The surface this binder covered on 7,8-dihydroneopterin aldolase from Elstera was made of short stretches of strand, two loops and a few helical residues, mixing nonpolar side chains with charged ones.

The target sequence was: MPLRPTQGLRRLYVHDLEMMADIGVYPEEKGVLQPIAVSVDLLVMETEPGADDLAAVVCYATLADEIRSLVTGTRVNLVETLADRIARLCLADGRVRTARVRVEKRAVMPDARAVGVEIERSAP

The starting design, a helical minibinder of 89 residues, was: SHLERLRRGELSLAEAFREIRRLLRRAAAGGSSEDARALIEEAKALQREAMREWVRRNPRALGPGQAEQAERSGDRAAERIEEALRRRQ

In silico complex, binder last:
């Protein structure tokens, strides 16, 4: 479910960002890359109207690059662990109030499009 | 073979990555080291081809050197399976 913005907040999202990950608890998964998809939905503090400048907003392209770097630079057992790390990455920008993260393994079950987890974390 | 089917477009990338893990699982369960080695070599070949095709379809998804490393990603799994088989003797 997408986040619903409230007063003073804007929803920013990247959905189904595809990448390869070293993830999983089973011996046949460790050290073998498999396809995953990452989706993030953020509630970010609105900047002032009329600021037509990339520096005034949270940049989804930079976020996608950061997510890719995190995933390729790590190995985790659980999709939950990866989702939590991605949420922390998003929340490191002080303008981000809430991060909802979904991580899907896309090549696990022949009769399911994906299996995965979705979490939501908020800034303190 | 799964490799030939992948090259002909008769095996999807998702199916290929699933079959790689299935081959490695079978190698770990195999009774003889010769049978396990054959399964491992098949999995490695399939991993390389599947990864090349994935990178071709996603040219901006991996950074410098990551694609080359990804093609060899099955080597660590193969080493662990071979070690585990040696310990079971």
């Amino acid at each position: 479910m997408p986040l619903r913005p409230t007063q003073g907040l804007r929803r920013l999202y990247v959905h189904d960002l595809e990448m390869m990950a070293d993830i999983g608890v089973y011996p046949e998964e460790k050290g073998v890359l498999q396809p995953i998809a990452v989706s993030v939905d953020l509630l970010v503090m609105e900047t002032e109207p009329g600021a037509d400048d990339l520096a005034a907003v949270v940049c989804y392209a930079t976020l996608a690059d950061e997510i890719r770097s995190l995933v390729t630079g790590t190995r985790v057992n659980l999709v939950e662990t990866l989702a939590d790390r991605i949420a922390r990455l998003c929340l490191a920008d002080g303008r981000v109030r809430t991060a909802r993260v979904r991580v899907e393994k896309r090549a696990v079950m022949p009769d399911a499009r994906a299996v995965g987890v979705e979490i939501e974390r908020s800034a303190p | 073979s799964h490799l030939e089917r992948l090259r002909r477009g008769e095996l999807s990338l998702a199916e290929a990555f699933r079959e790689i893990r299935r081959l490695l699982r079978r190698a770990a369960a195999g009774g003889s080291s010769e049978d396990a080695r054959a399964l491992i070599e098949e999995a490695k070949a399939l991993q390389r081809e599947a990864m090349r095709e994935w990178v071709r379809r996603n040219p901006r998804a991996l950074g410098p050197g990551q694609a080359e490393q990804a093609e060899r990603s099955g080597d660590r799994a193969a080493e662990r399976i071979e070690e585990a088989l040696r310990r079971r003797q």

Nobody measured binding here; all structures and outcomes came from computational prediction.

At the start, the binder's second helix lay against target M20, E28, P35 and the loop around A107. Its third helix met target M19, M20 and L33, and its fourth reached the backbone of target P27, K30 and L33. Every change below was made in the binder, and residues belong to the binder unless identified as the target's.

## Variant 1

The first variant was A14→S + E19→R + A38→P + I40→L. Of the old residues, only A14 had a steady contact, with target A107. Computed binding went up, and all four changes were carried forward. S14 only grazed target A107, but R18 gained hydrogen bonds to the backbone of target R106 and M109, and R21 formed a salt bridge with target E28. The benefit may have been indirect, and no single change could be credited.

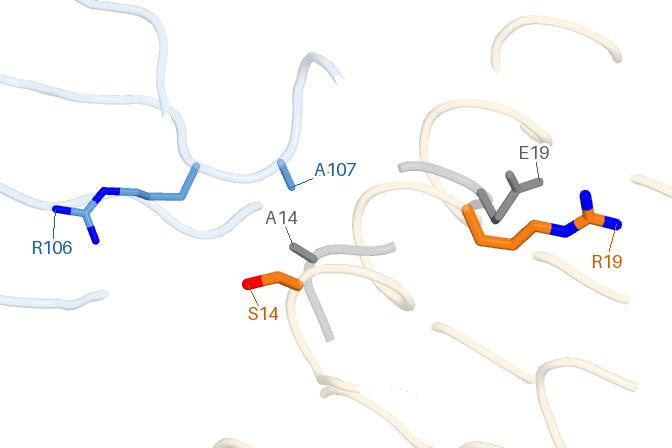
A14→S + E19→R beside target R106 and A107, with old side chains gray, new ones orange and target residues blue. Only one of the repeated predictions is pictured each time, with dashes for its possible hydrogen bonds; a bond that most other predictions lack is treated as absent in the text.

## Variant 2

Next came R25→H + Q47→W + M51→K + Q66→H. R25 had paired with target E28, Q47 had hydrogen-bonded to the backbone of target L33, M51 had rested on target M20, and Q66 had brushed target T72. The modelled interface deteriorated sharply. The binder could not be placed reliably, leaving no new contacts to explain why.

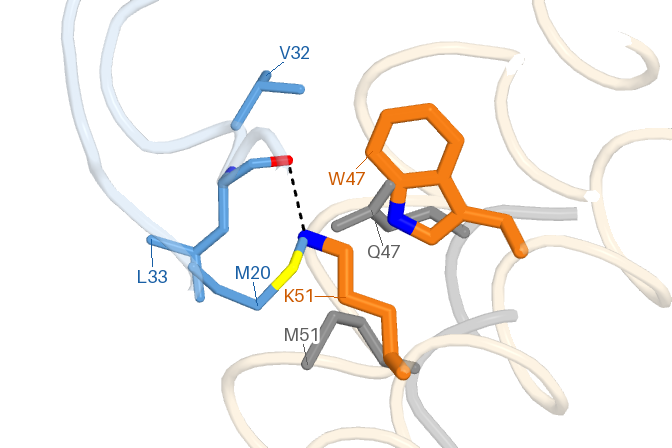
Q47→W + M51→K near target M20, V32 and L33.

## Variant 3

S14→A + F17→V + R25→H replaced a serine grazing target A107, a ring lying on target M20 and P35, and the arginine paired with target E28. This variant was predicted to bind more weakly. A14 met target A107, V17 touched target Q34, P35 and A107 but missed M20, and H25 hardly reached target E28. The shorter side chains at 17 and 25 may have covered their partners too poorly.

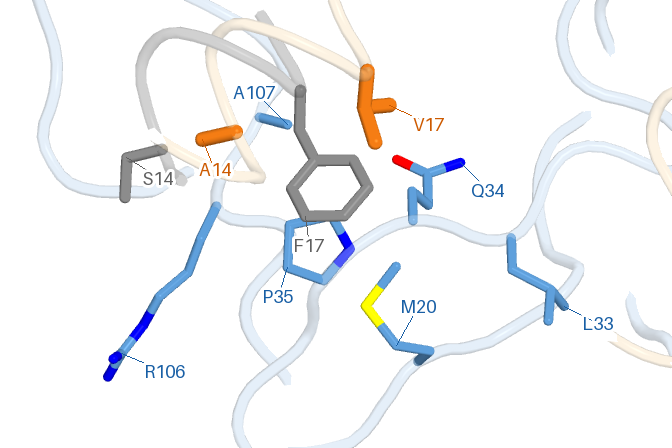
F17→V + S14→A with target M20, P35 and A107.

## Variant 4

Before R21→K + Q47→Y + G74→E + R80→Y, R21 formed salt bridges with target E28 and E29, Q47 and G74 lay by target V32, and R80 bonded to the backbone of target P27 and K30. The modelled interaction got weaker. The binder shifted, with K21 turning to target A107 and P110 and Y80 resting on target E28. Losing the hold on target E29 or K30 could have contributed.

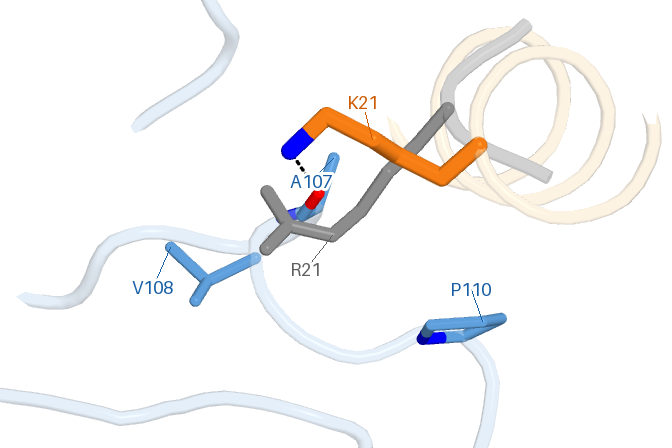
R21→K near target A107, V108 and P110, with the old binder laid onto the new pose.

## Variant 5

S14→P + L24→I + M51→E altered residues lying, respectively, by target A107, on target E28 and V32, and on target M20. Computed binding went down steeply. P14 touched target A107 and P110, I24 lost target V32, and E51 stayed on target M20. A charge against methionine, or a helix strained by proline, was a plausible cost.

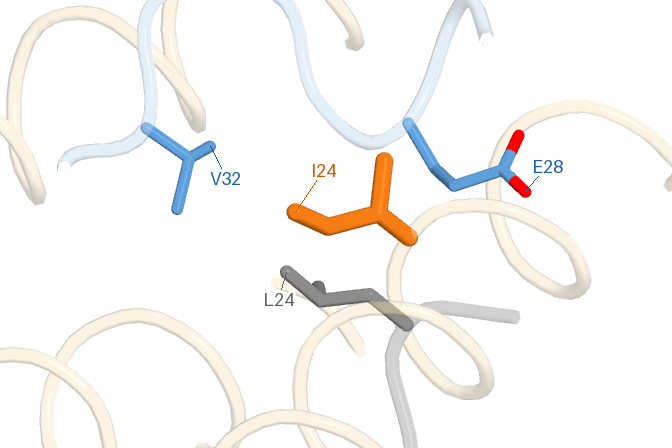
L24→I beside target E28 and V32.

## Variant 6

In A28→M + Q47→Y + I81→L, the old A28 and I81 had skimmed target P27, while Q47 had touched target V32 and bonded to the backbone of target L33. Computed binding was essentially unchanged, and the changes were not kept. M28 found no steady partner, L81 settled on target P27, and Y47 preserved both glutamine contacts, which may explain why it was tolerated.

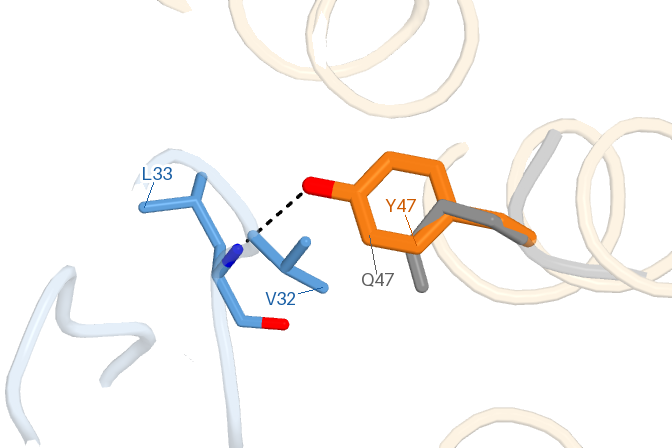
Q47→Y beside target V32 and L33.

## Variant 7

R18→F + R25→L + R80→S removed three arginines. R18 had bonded to the backbone of target R106 and M109, R25 to the side chain of target E28, and R80 to the backbone of target P27 and K30. The calculation disfavored this variant. F18 lay on target V108 and P110, and L25 on target E28, but S80 made no lasting contact. Serine was probably too short to reach, though its effect was not isolated.

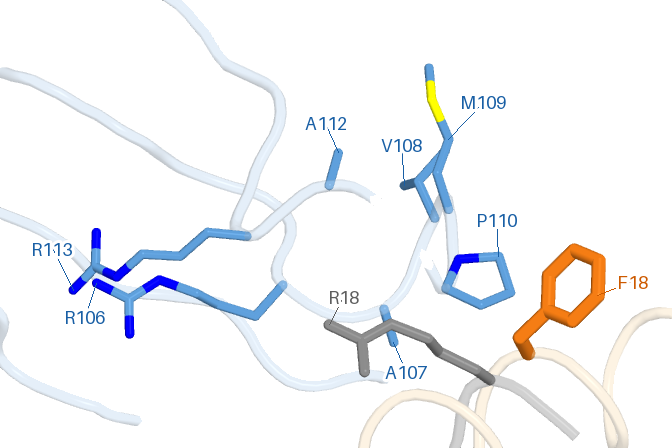
R18→F with target residues R106 through P110.

## Variant 8

R18→Y + R25→F + M51→V replaced the arginine bonded to target R106 and M109, the one paired with target E28, and the methionine on target M20. The modelled interface improved, making this the best design so far. Y18 lay against target V108 and P110, F25 covered target Y26 as well as E28, and V51 only brushed target M20. S14 gained a hydrogen bond to the backbone of target R106, and W54 reached target E18. Broader packing apparently helped offset the lost arginine bonds.

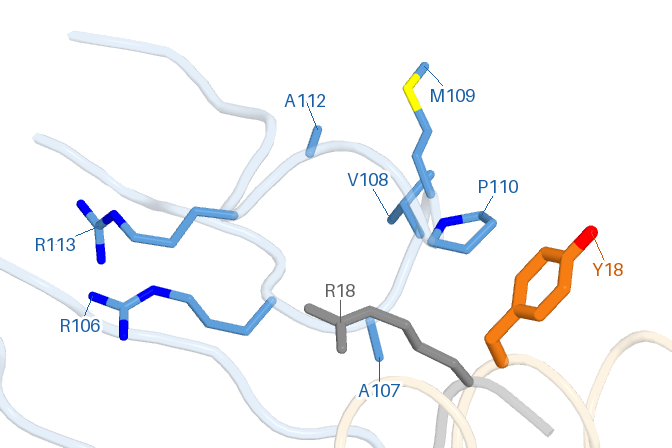
R18→Y with target residues R106 through P110.

## Variant 9

On that new background came I20→V + R21→V + F25→R. I20 had no steady contact, R21 had a salt bridge with target E29, and F25 lay on target Y26 and E28. The variant was predicted to bind more tightly and became the best design so far. V20 grazed target V32, V21 sat against target E29, and the restored R25 kept both of the ring's partners. Elsewhere, S14 bonded to the backbone of target V108, E15 met target P110, and F17 met target A107. A smaller residue at 21 may have let the helix settle against that loop.

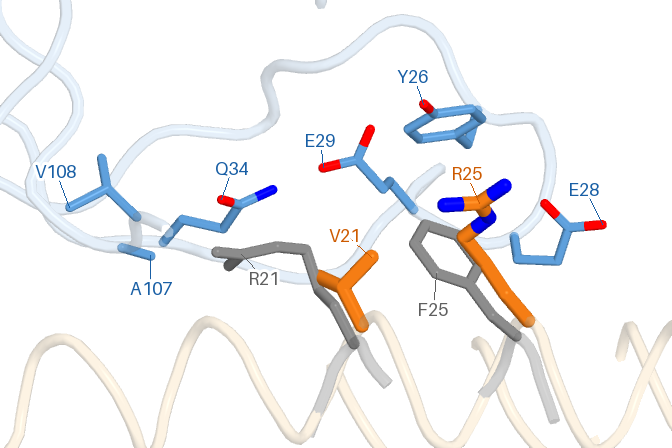
F25→R + R21→V near target Y26, E28 and E29.

## Variant 10

V21→K + R25→Y + A70→W + I81→R affected the contacts of V21 with target E29, R25 with target Y26 and E28, A70 with target L33, and I81 with target E28. Computed binding went down. K21 and R81 made new hydrogen bonds, and W70 spread across target M20, L33 and T72. However, Y25 missed target Y26, and the loop contacts just gained by S14, E15 and F17 disappeared. The added bulk perhaps unseated the second helix.

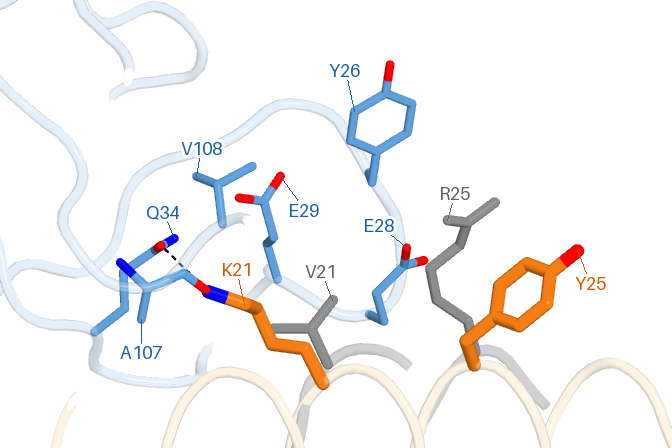
V21→K + R25→Y near target Y26, E28, E29, Q34 and A107.

## Variant 11

Before S14→M + R19→A + Q47→K, S14 bonded to the backbone of target R106 and V108, R19 skimmed target P110, and Q47 bonded to the backbone of target L33. The modelled interaction got much weaker. K47 kept its bond and A19 lost contact, while M14 leaned on target P35 and R106 with neither of serine's hydrogen bonds. Losing that small hydroxyl side chain was a likely cause.

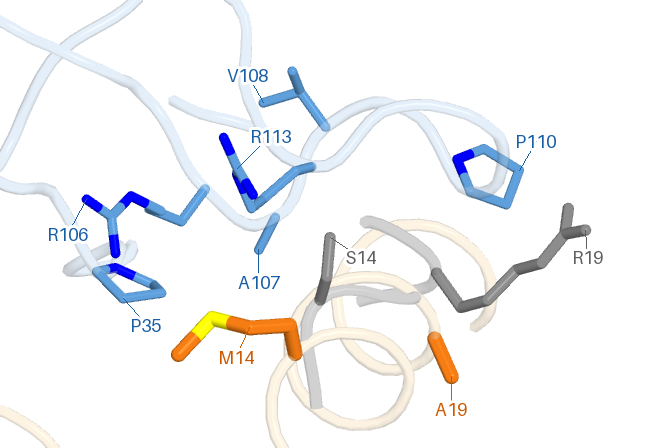
S14→M + R19→A near target P35, R106, V108 and P110.

## Variant 12

The next variant was Y18→L + L62→I + A70→L + I81→V. Y18 had spanned target A107 through P110, and the others had touched target M20, L33 and E28, respectively. It was strongly disfavored by the calculation. L70 stayed on target L33, but L18 reached only target V108 and P110, I62 lost contact, and V81 nearly did. Thinner packing at several sites probably added up.

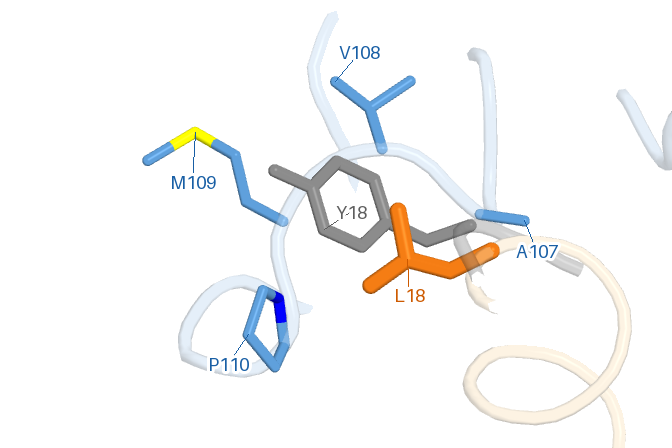
Y18→L beside target A107, V108, M109 and P110.

## Variant 13

Y18→F + A70→S + A77→E changed the tyrosine on target A107 through P110, an alanine on target L33, and another lightly touching target E28, K30 and V32. Computed binding fell a long way. F18 retained only target P110, S70 stayed on target L33, and E77 pressed on target E28 and V32. The tyrosine hydroxyl may have mattered, but placing two glutamates together was an equally reasonable explanation.

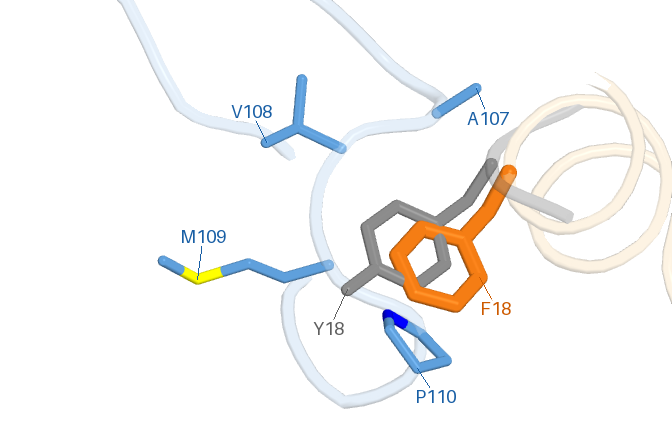
Y18→F beside target A107, V108, M109 and P110.

## Variant 14

In Q47→E + L62→M + A77→L, the old Q47 had bonded to the backbone of target L33, L62 had touched target M20, and A77 had grazed target E28, K30 and V32. The modelled interface deteriorated severely. M62 kept target M20 and L77 met target V32, but E47 lost contact. Unlike glutamine, tyrosine and lysine, which all made the bond, a charged glutamate side chain cannot donate a hydrogen bond. That, or crowding at 77, could explain the result.

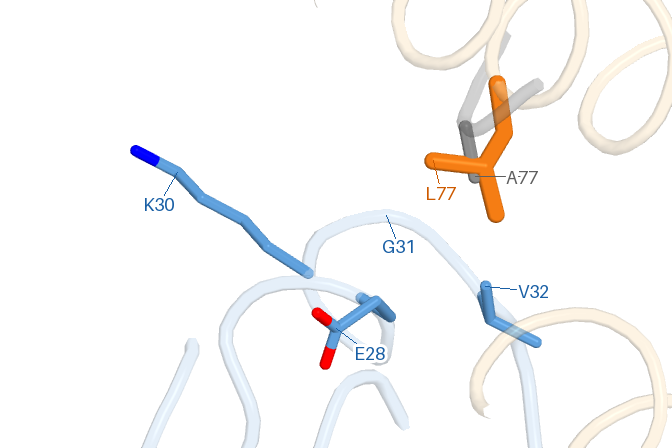
A77→L near target E28, K30, G31 and V32.

## Variant 15

V20→A + R25→K + A70→M replaced a light contact with target V32, packing on target Y26 and E28, and a contact with target L33. The variant was predicted to bind far more weakly. A20 lost touch, K25 kept both partners, and M70 added target M20. These local contacts hardly explained so large a drop, although S14, E15 and F17 each lost a contact with the target loop.

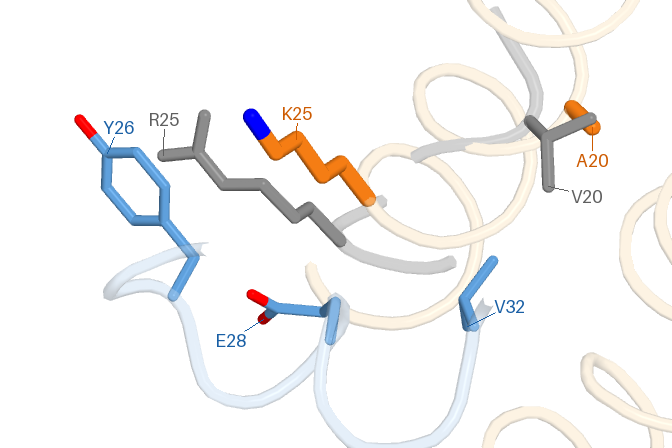
R25→K + V20→A near target Y26, E28 and V32.

## Variant 16

Before V20→E + R25→Y + I81→M, V20 brushed target V32, R25 covered target Y26 and E28, and I81 also touched target E28. The modelled interaction weakened greatly. The binder moved, E20 and M81 had no steady partners, and Y25 held only target E28. The same three loop contacts vanished, possibly because a charge at the formerly nonpolar position 20 disturbed how the helix sat.

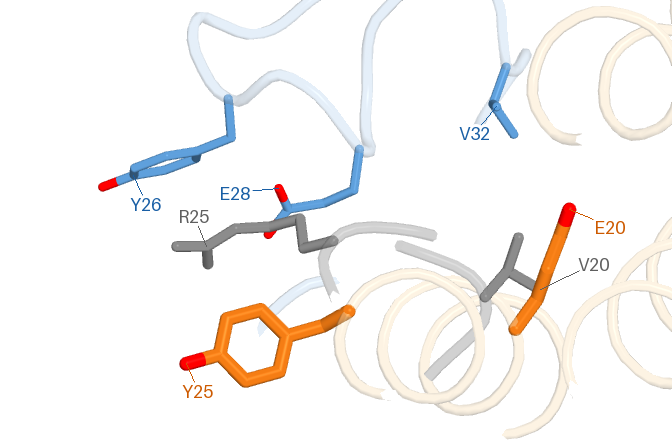
R25→Y + V20→E near target Y26, E28 and V32.

## The overall best design

Variant 9 was the best overall, with a confidently modelled interface and far better computed binding than the start. Its net changes were A14→S + R18→Y + E19→R + I20→V + R21→V + A38→P + I40→L + M51→V.

Its sequence was: SHLERLRRGELSLSEAFYRVVRLLRRAAAGGSSEDARPLLEEAKALQREAVREWVRRNPRALGPGQAEQAERSGDRAAERIEEALRRRQ

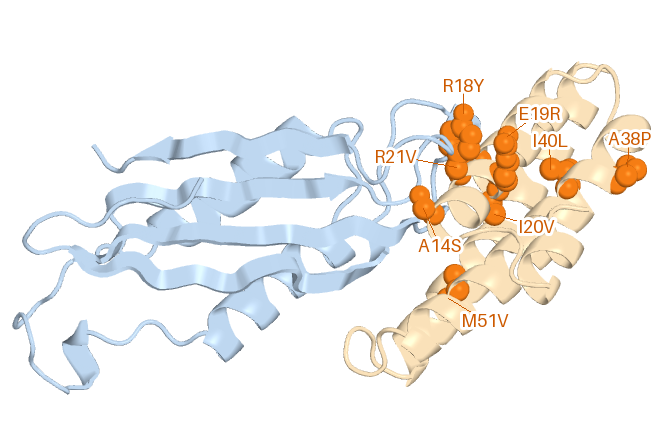
The whole final complex, with the target pale blue, the binder pale orange and side chains that differ from the start as orange spheres.

## What this target wanted

Because changes always came in groups, the preferences at single positions remained inferences. The predictions favored a close fit to the target loop from R106 to P110, with a small hydrogen-bonding serine at 14, phenylalanine at 17 and tyrosine at 18. Every variant built on variant 9 lost the bond from position 14 to target V108, and every one was disfavored.

Along the same helix, the predictions favored valines at 20 and 21 and an arginine at 25 lying across target Y26 and E28. Elsewhere, they favored a hydrogen-bond donor at 47 and the long R80 for the backbone of target L33 and K30. W54 and L62 covered target M20, S73 bonded to target L33, and I81 rested on target E28.

The calculation disfavored combinations with a charge at 20 or 51, glutamate at 47, lysine at 21, or anything larger than alanine at 70 or 77. Overall, it favored snug packing and hydrogen bonds to the target's backbone, even at the price of salt bridges.